Mutating a minibinder against a ChrR-like cupin protein

The surface this binder covers is a patch of loops and neighboring strands on a ChrR-like cupin domain-containing protein from Mycobacteriales. It mixes acidic side chains with prolines, leucines and a tryptophan. All structures and binding outcomes here are computed, and none is measured.

Target sequence: MQTLQELDVNYMSGIDNPWIPFTPLTDQVFLKYWKVDPVRAEIIVSMKFPAGLELPPHYHTGIVVGHTVSGAWRYQENNWISRAGDTVYEVAGSSHTPESLEDTEVFFFLVGELLFLDADNKILWQENHKTSIERYTSYCAANGIASRDLTSWGG

Starting binder, 63 residues: MTEEEKQEYYDARGRVKKVIESSQRLVKAYPEGDPRNILNVAMTKKHKAKLKALEDDFARRLQ

The binder's first helix meets target Thr26, Asp27 and Leu53. Its second reaches target Pro24, Glu54, Pro56, Leu124 and Trp125. Each mutant is made from the running best, initially the starting binder, and compared with it.

Q: What happens with phenylalanine in place of both Leu26 and Asn40?

A: The mutant underperforms in silico. Leu26 ordinarily rests on target Thr26, and Asn40 hydrogen-bonds to the backbone of target Pro24. The mutant cannot be placed reliably, perhaps because two rings crowd this loop and neither can supply that bond.

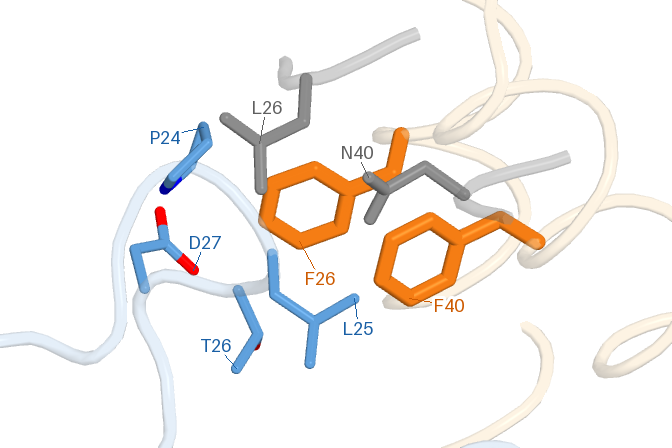
Phenylalanine in place of Leu26 and Asn40, with old side chains gray, new ones orange and target Pro24 to Asp27 blue. The close-ups each come from a single predicted structure, whose polar contacts are dashed; only those that persist from model to model count as bonds in the text.

Q: What about serine in place of Gly14 and histidine in place of Lys46?

A: This pair scores far above the start and becomes the running best. Neither new residue holds a target contact, and Lys46's salt bridge to target Glu54 disappears, as do two hydrogen bonds to the target backbone. Binder Arg15 takes over the bridge and packs against target Leu53 and Glu54. Removing lysine may make way for arginine, and serine may steady the first helix, but their effects cannot be separated.

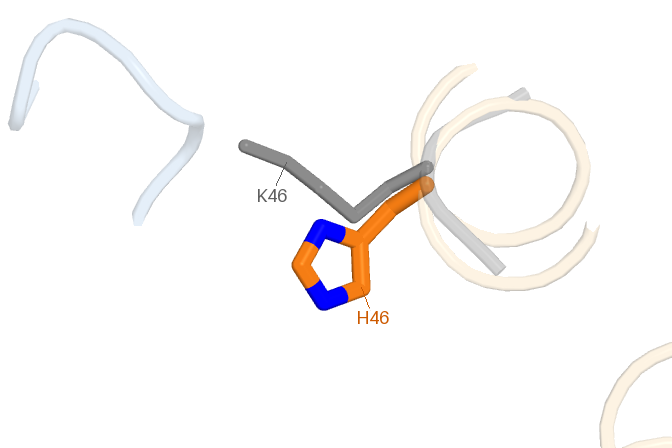
Histidine in place of Lys46, with the old binder overlaid on the new pose and no target residue near enough to draw.

Q: How does alanine in place of Val16 fare with methionine in place of His46?

A: The combination is computed to be unfavorable. Val16's faint touch on target Glu54 goes, while Met46 settles on target Glu54, Leu55 and Pro56. Binder Arg15 trades its packing on target Gly52 to Glu54 for Ala51, possibly a poor exchange.

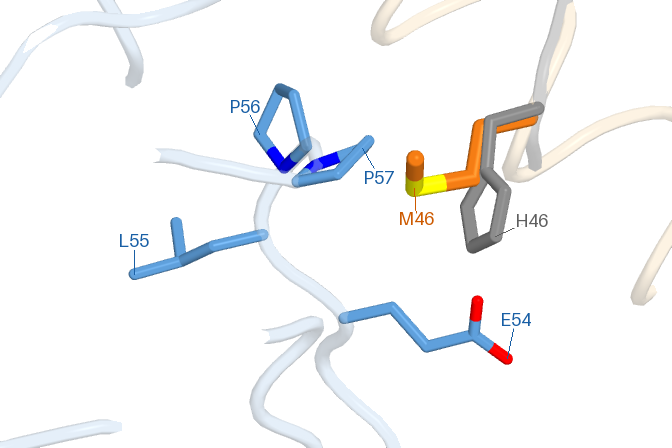
Methionine in place of His46 near target Glu54 to Pro57, with the old binder overlaid on the new pose.

Q: What does histidine in place of Leu26 do?

A: It scores far below the running best. Leucine lies against target Thr26; histidine also reaches Thr23, Pro24 and Asp27, while binder Leu39 loses target Pro24. A polar ring may suit this spot poorly despite touching more of it.

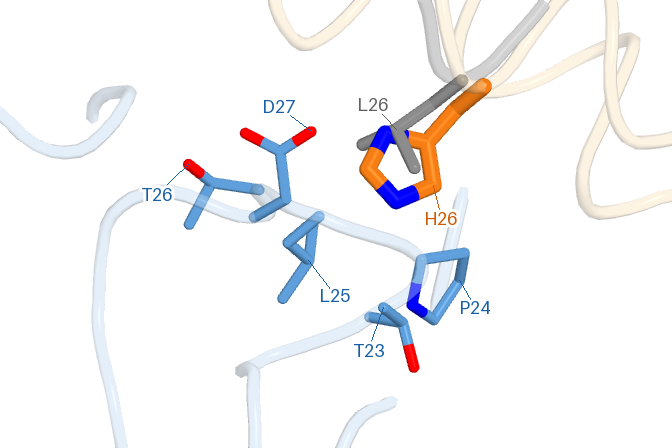
Histidine in place of Leu26 beside target Thr23 to Asp27.

Q: And methionine in place of His46 alone?

A: It underperforms heavily in silico. Where histidine has no lasting contact, methionine again lies on target Glu54 to Pro56. The binder shifts, and its Arg15 loses the same packing as before, suggesting that methionine displaces it. Alanine at binder position 16 apparently softens the penalty in the earlier pair.

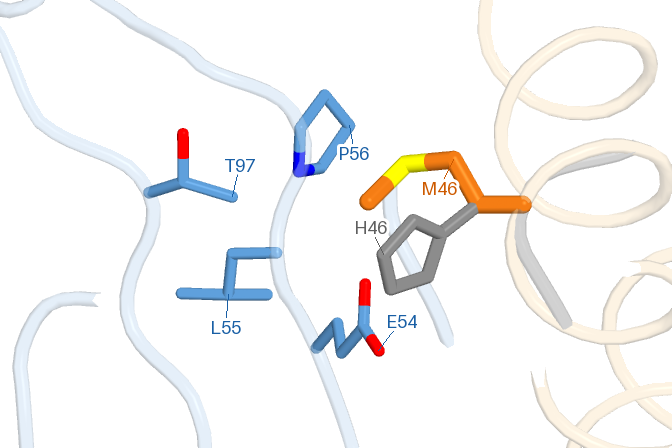
Methionine in place of His46 near target Glu54, Leu55 and Pro56, with the old binder overlaid on the new pose.

Q: What follows from aspartate in place of Asn40 and isoleucine in place of Ala42?

A: The mutant scores far below the running best. Aspartate lacks the amide that donates a hydrogen bond to target Pro24, and isoleucine only grazes target Leu124, where alanine fits closely. The binder moves, and its Arg15 again slips toward target Ala51. Either mutation could be responsible.

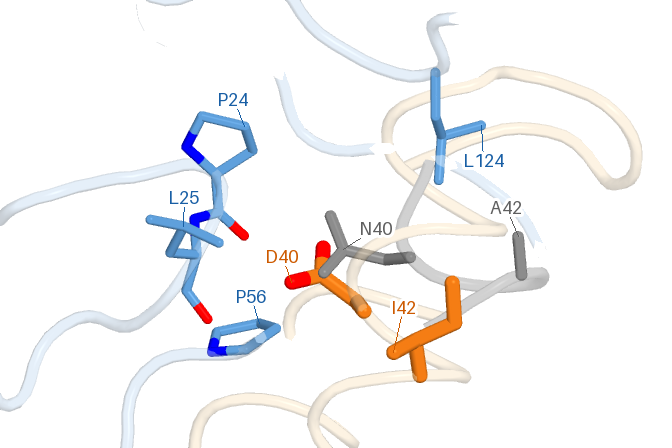
Aspartate in place of Asn40 and isoleucine in place of Ala42, with target Pro24, Leu25, Pro56 and Leu124.

Q: How about leucine in place of Asn40 and tryptophan in place of His47?

A: These are computed to be strongly unfavorable. Tryptophan extends histidine's contact with target Pro56 to Glu54 and Leu55. Leucine touches target Pro24 but cannot hydrogen-bond to it, and binder Lys18 loses its bond to target Gly52. The extra packing may not repay those losses.

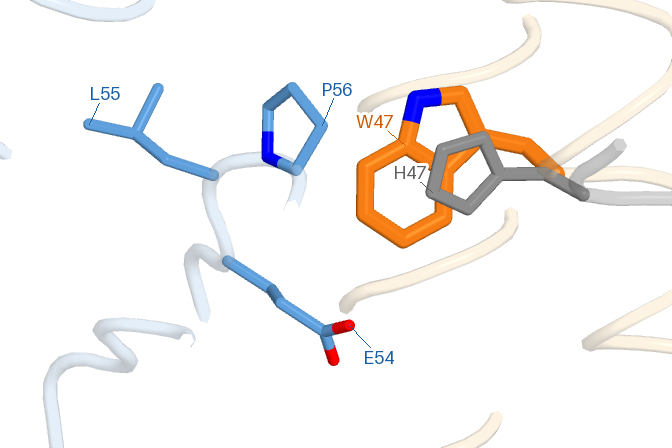
Tryptophan in place of His47 beside target Glu54, Leu55 and Pro56.

Q: What is the effect of alanine in place of Arg15?

A: The mutant underperforms by a wide margin in silico. Arginine stretches from the first helix along target Gly52 and Leu53 and forms salt bridges with Glu54 and Glu99. Alanine merely brushes the first two. This single mutation suggests that arginine's reach and charge matter here.

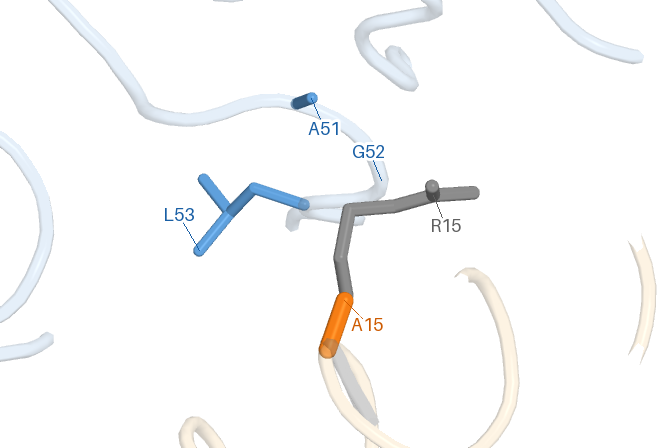
Alanine in place of Arg15 near target Ala51 to Leu53, with the old binder overlaid on the new pose.

Q: What comes of tyrosine in place of Arg25 and isoleucine in place of His47?

A: They score far below the running best. Arg25 normally pairs with target Asp27, and His47 leans on target Pro56. Losing the salt bridge is a plausible cause, but the mutant has no dependable pose to inspect.

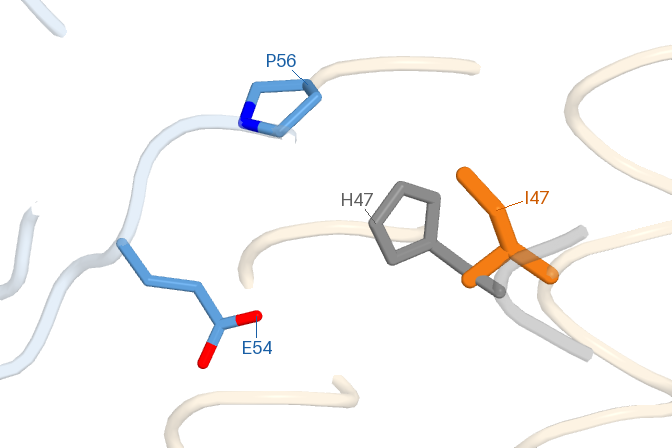
Isoleucine in place of His47, overlaid on the earlier pose near target Glu54 and Pro56.

Q: How do tryptophan in place of His46 and tyrosine in place of His47 compare?

A: Together they underperform in silico. Previously free of steady contacts, position 46 now covers target Glu54 to Pro57, and position 47 exchanges target Pro56 for a hydrogen bond to Glu54's backbone. Binder Arg15 loses its packing and salt bridge with that glutamate, which may outweigh the gains.

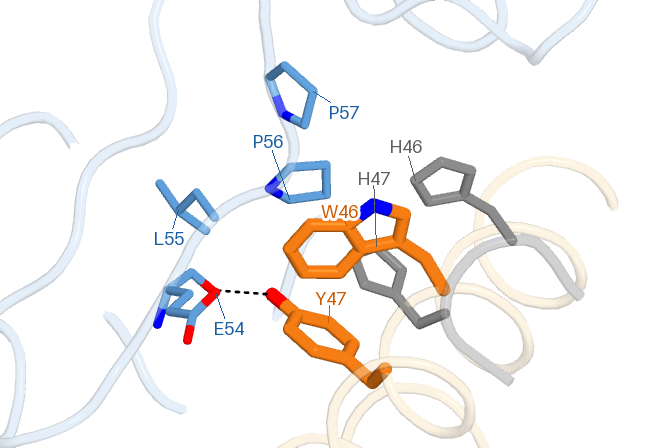
Tryptophan in place of His46 and tyrosine in place of His47, with target Glu54 to Pro57.

Q: What about phenylalanine in place of Arg25 and leucine in place of Asn40?

A: The pair is computed to be highly unfavorable, and its placement is uncertain. Neither hydrophobic side chain can reproduce the salt bridge to target Asp27 or the hydrogen bond to target Pro24, a likely explanation.

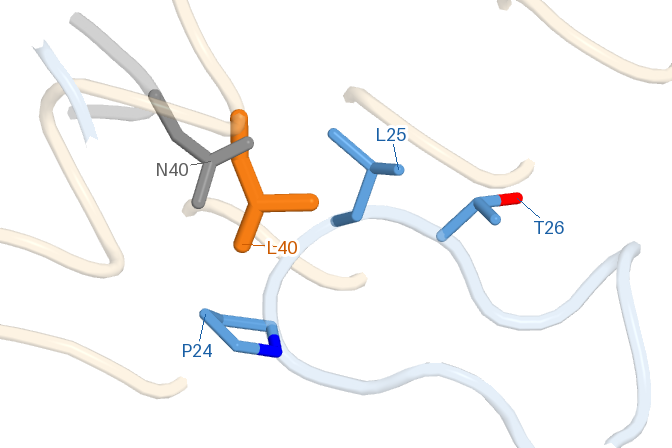
Leucine in place of Asn40 beside target Pro24, Leu25 and Thr26.

Q: What happens with leucine in place of Met43?

A: It outperforms the running best in silico and is carried forward. Both side chains sit in the second helix against target Pro56, so the contacts do not explain the gain. Leucine's lower flexibility might help.

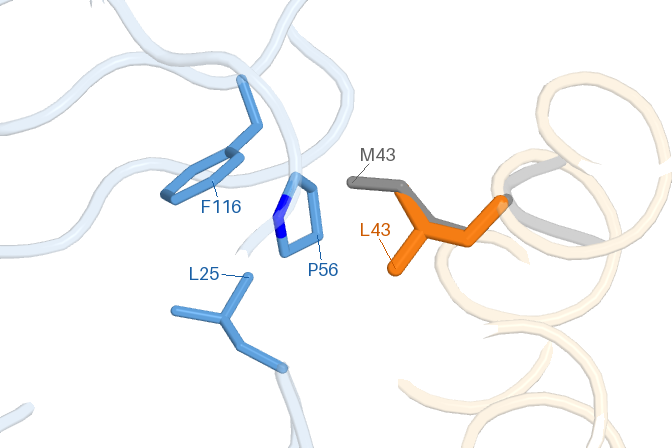
Leucine in place of Met43 near target Leu25, Pro56 and Phe116.

Q: How does alanine in place of Leu39 fare with lysine in place of Leu43?

A: This mutant scores far below the running best and yields no trustworthy complex. Leu39 covers target Pro24 and Trp125, and Leu43 covers Pro56. Shrinking one and charging the other probably spoils this hydrophobic patch.

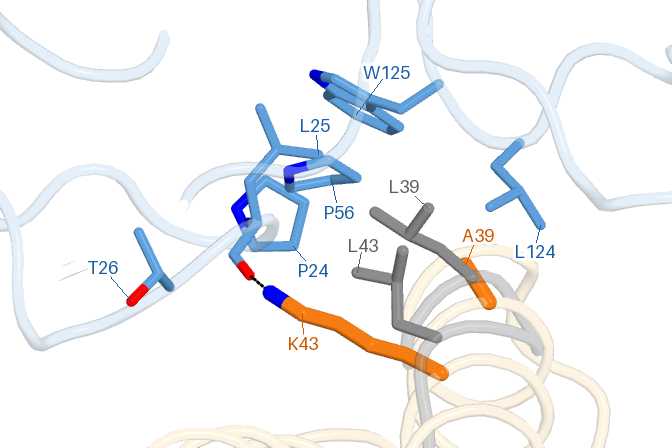
Alanine in place of Leu39 and lysine in place of Leu43, with target Pro24, Pro56, Leu124 and Trp125.

Q: And tyrosine in place of Arg36 with histidine in place of Asn40?

A: They underperform severely in silico. Arg36 lies along target Pro24 and Trp125, beside Asn40's backbone bond. Rigid rings may fit poorly here, though the modelled arrangement is too uncertain to tell.

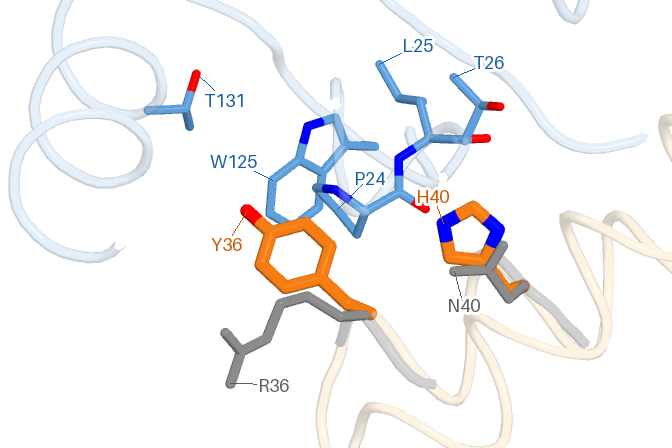
Tyrosine in place of Arg36 and histidine in place of Asn40, overlaid on the earlier pose near target Pro24 and Trp125.

Q: What do aspartate in place of Lys18 and phenylalanine in place of Leu43 do?

A: They are computed to be very unfavorable. Lys18 hydrogen-bonds with target Gln28 and Gly52 and rests on Leu53, whereas aspartate only skims Gln28. Phenylalanine keeps target Pro56 and adds Leu25 and Phe116, but binder Arg15 loses its bridge to target Glu54. The first helix seems to lose more than the second gains.

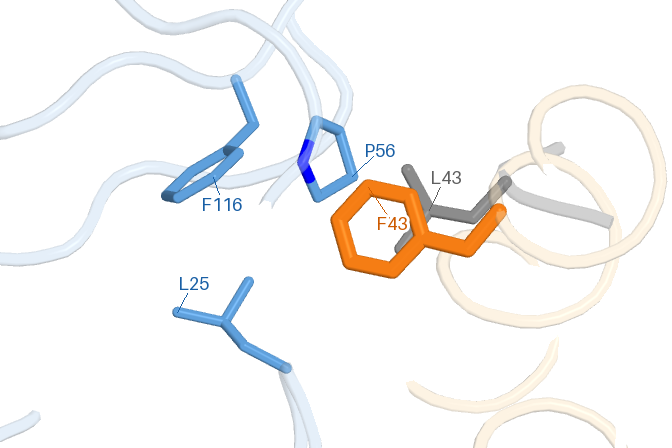
Phenylalanine in place of Leu43 near target Leu25, Pro56 and Phe116.

Q: What about methionine in place of His46 and tyrosine in place of His47?

A: The pair scores above the running best and replaces it. His46 hardly reaches target Pro57, while Met46 now meets target Asp118 instead of the Glu54 loop. Tyr47 retains target Pro56 and adds packing and a hydrogen bond with Glu54. Binder Lys18 and Lys50 each lose a hydrogen bond, but Arg15 keeps its contacts. That may be why residues found in unfavorable mutants earlier are favorable together alongside Leu43.

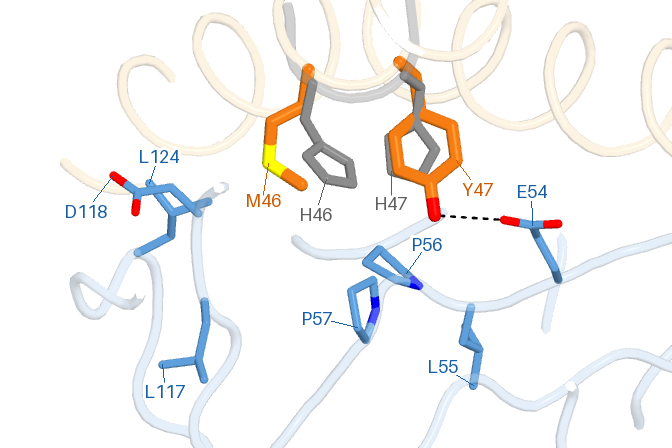
Methionine in place of His46 and tyrosine in place of His47, with target Glu54, Pro56 and Asp118.

Q: What follows from phenylalanine in place of Ser22 and glutamine in place of Arg36?

A: The mutant scores far below the running best, with no convincing placement. Ser22 hydrogen-bonds to target Thr26 and Asp27, which a bulky phenyl ring cannot do. Glutamine may also cover target Pro24 and Trp125 less well than arginine.

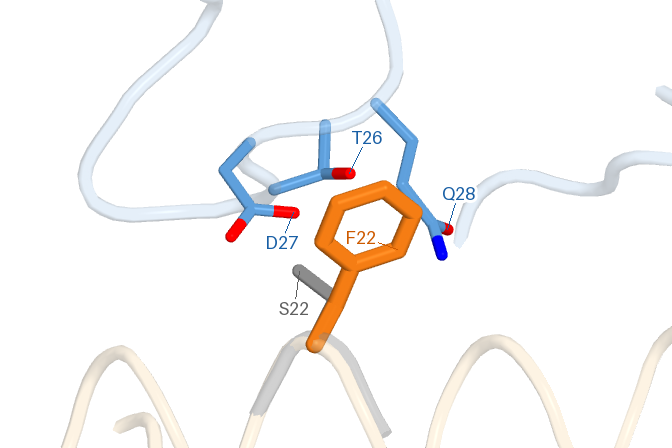
Phenylalanine in place of Ser22, overlaid on the earlier pose near target Thr26, Asp27 and Gln28.

The overall best design scores far above the start in silico. It carries serine in place of Gly14, leucine in place of Met43, methionine in place of Lys46 and tyrosine in place of His47.

Final sequence: MTEEEKQEYYDARSRVKKVIESSQRLVKAYPEGDPRNILNVALTKMYKAKLKALEDDFARRLQ

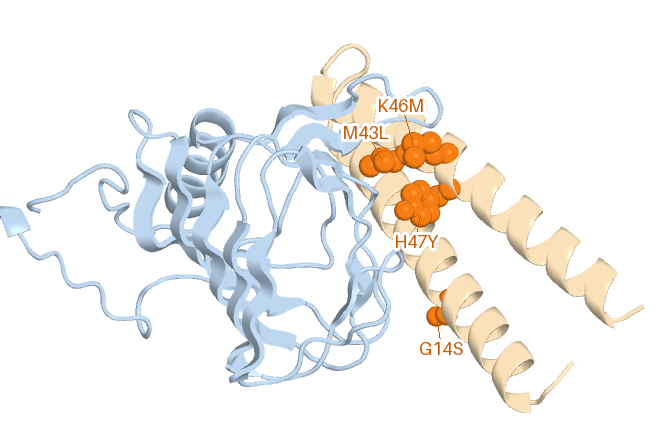
The final complex, with the target pale blue, the binder pale orange and the mutated side chains as orange spheres.

On the binder's first helix, the predictions favor a long, positive Arg15 bridging target Glu54 and Glu99, and leucine over histidine at 26. On the second, they favor leucine at 43 against target Pro56, together with Met46 toward target Asp118 and Tyr47 bonding to target Glu54.

With evidence only from paired mutations, they also favor keeping the binder's small hydrogen-bonding Ser22 and Asn40, its positive Lys18 and Arg25, and Arg36 and hydrophobic Leu39 over target Pro24 and Trp125. They argue against trading those polar contacts for hydrophobic bulk, placing charge in the hydrophobic patch, or adding packing that draws binder Arg15 away from target Glu54.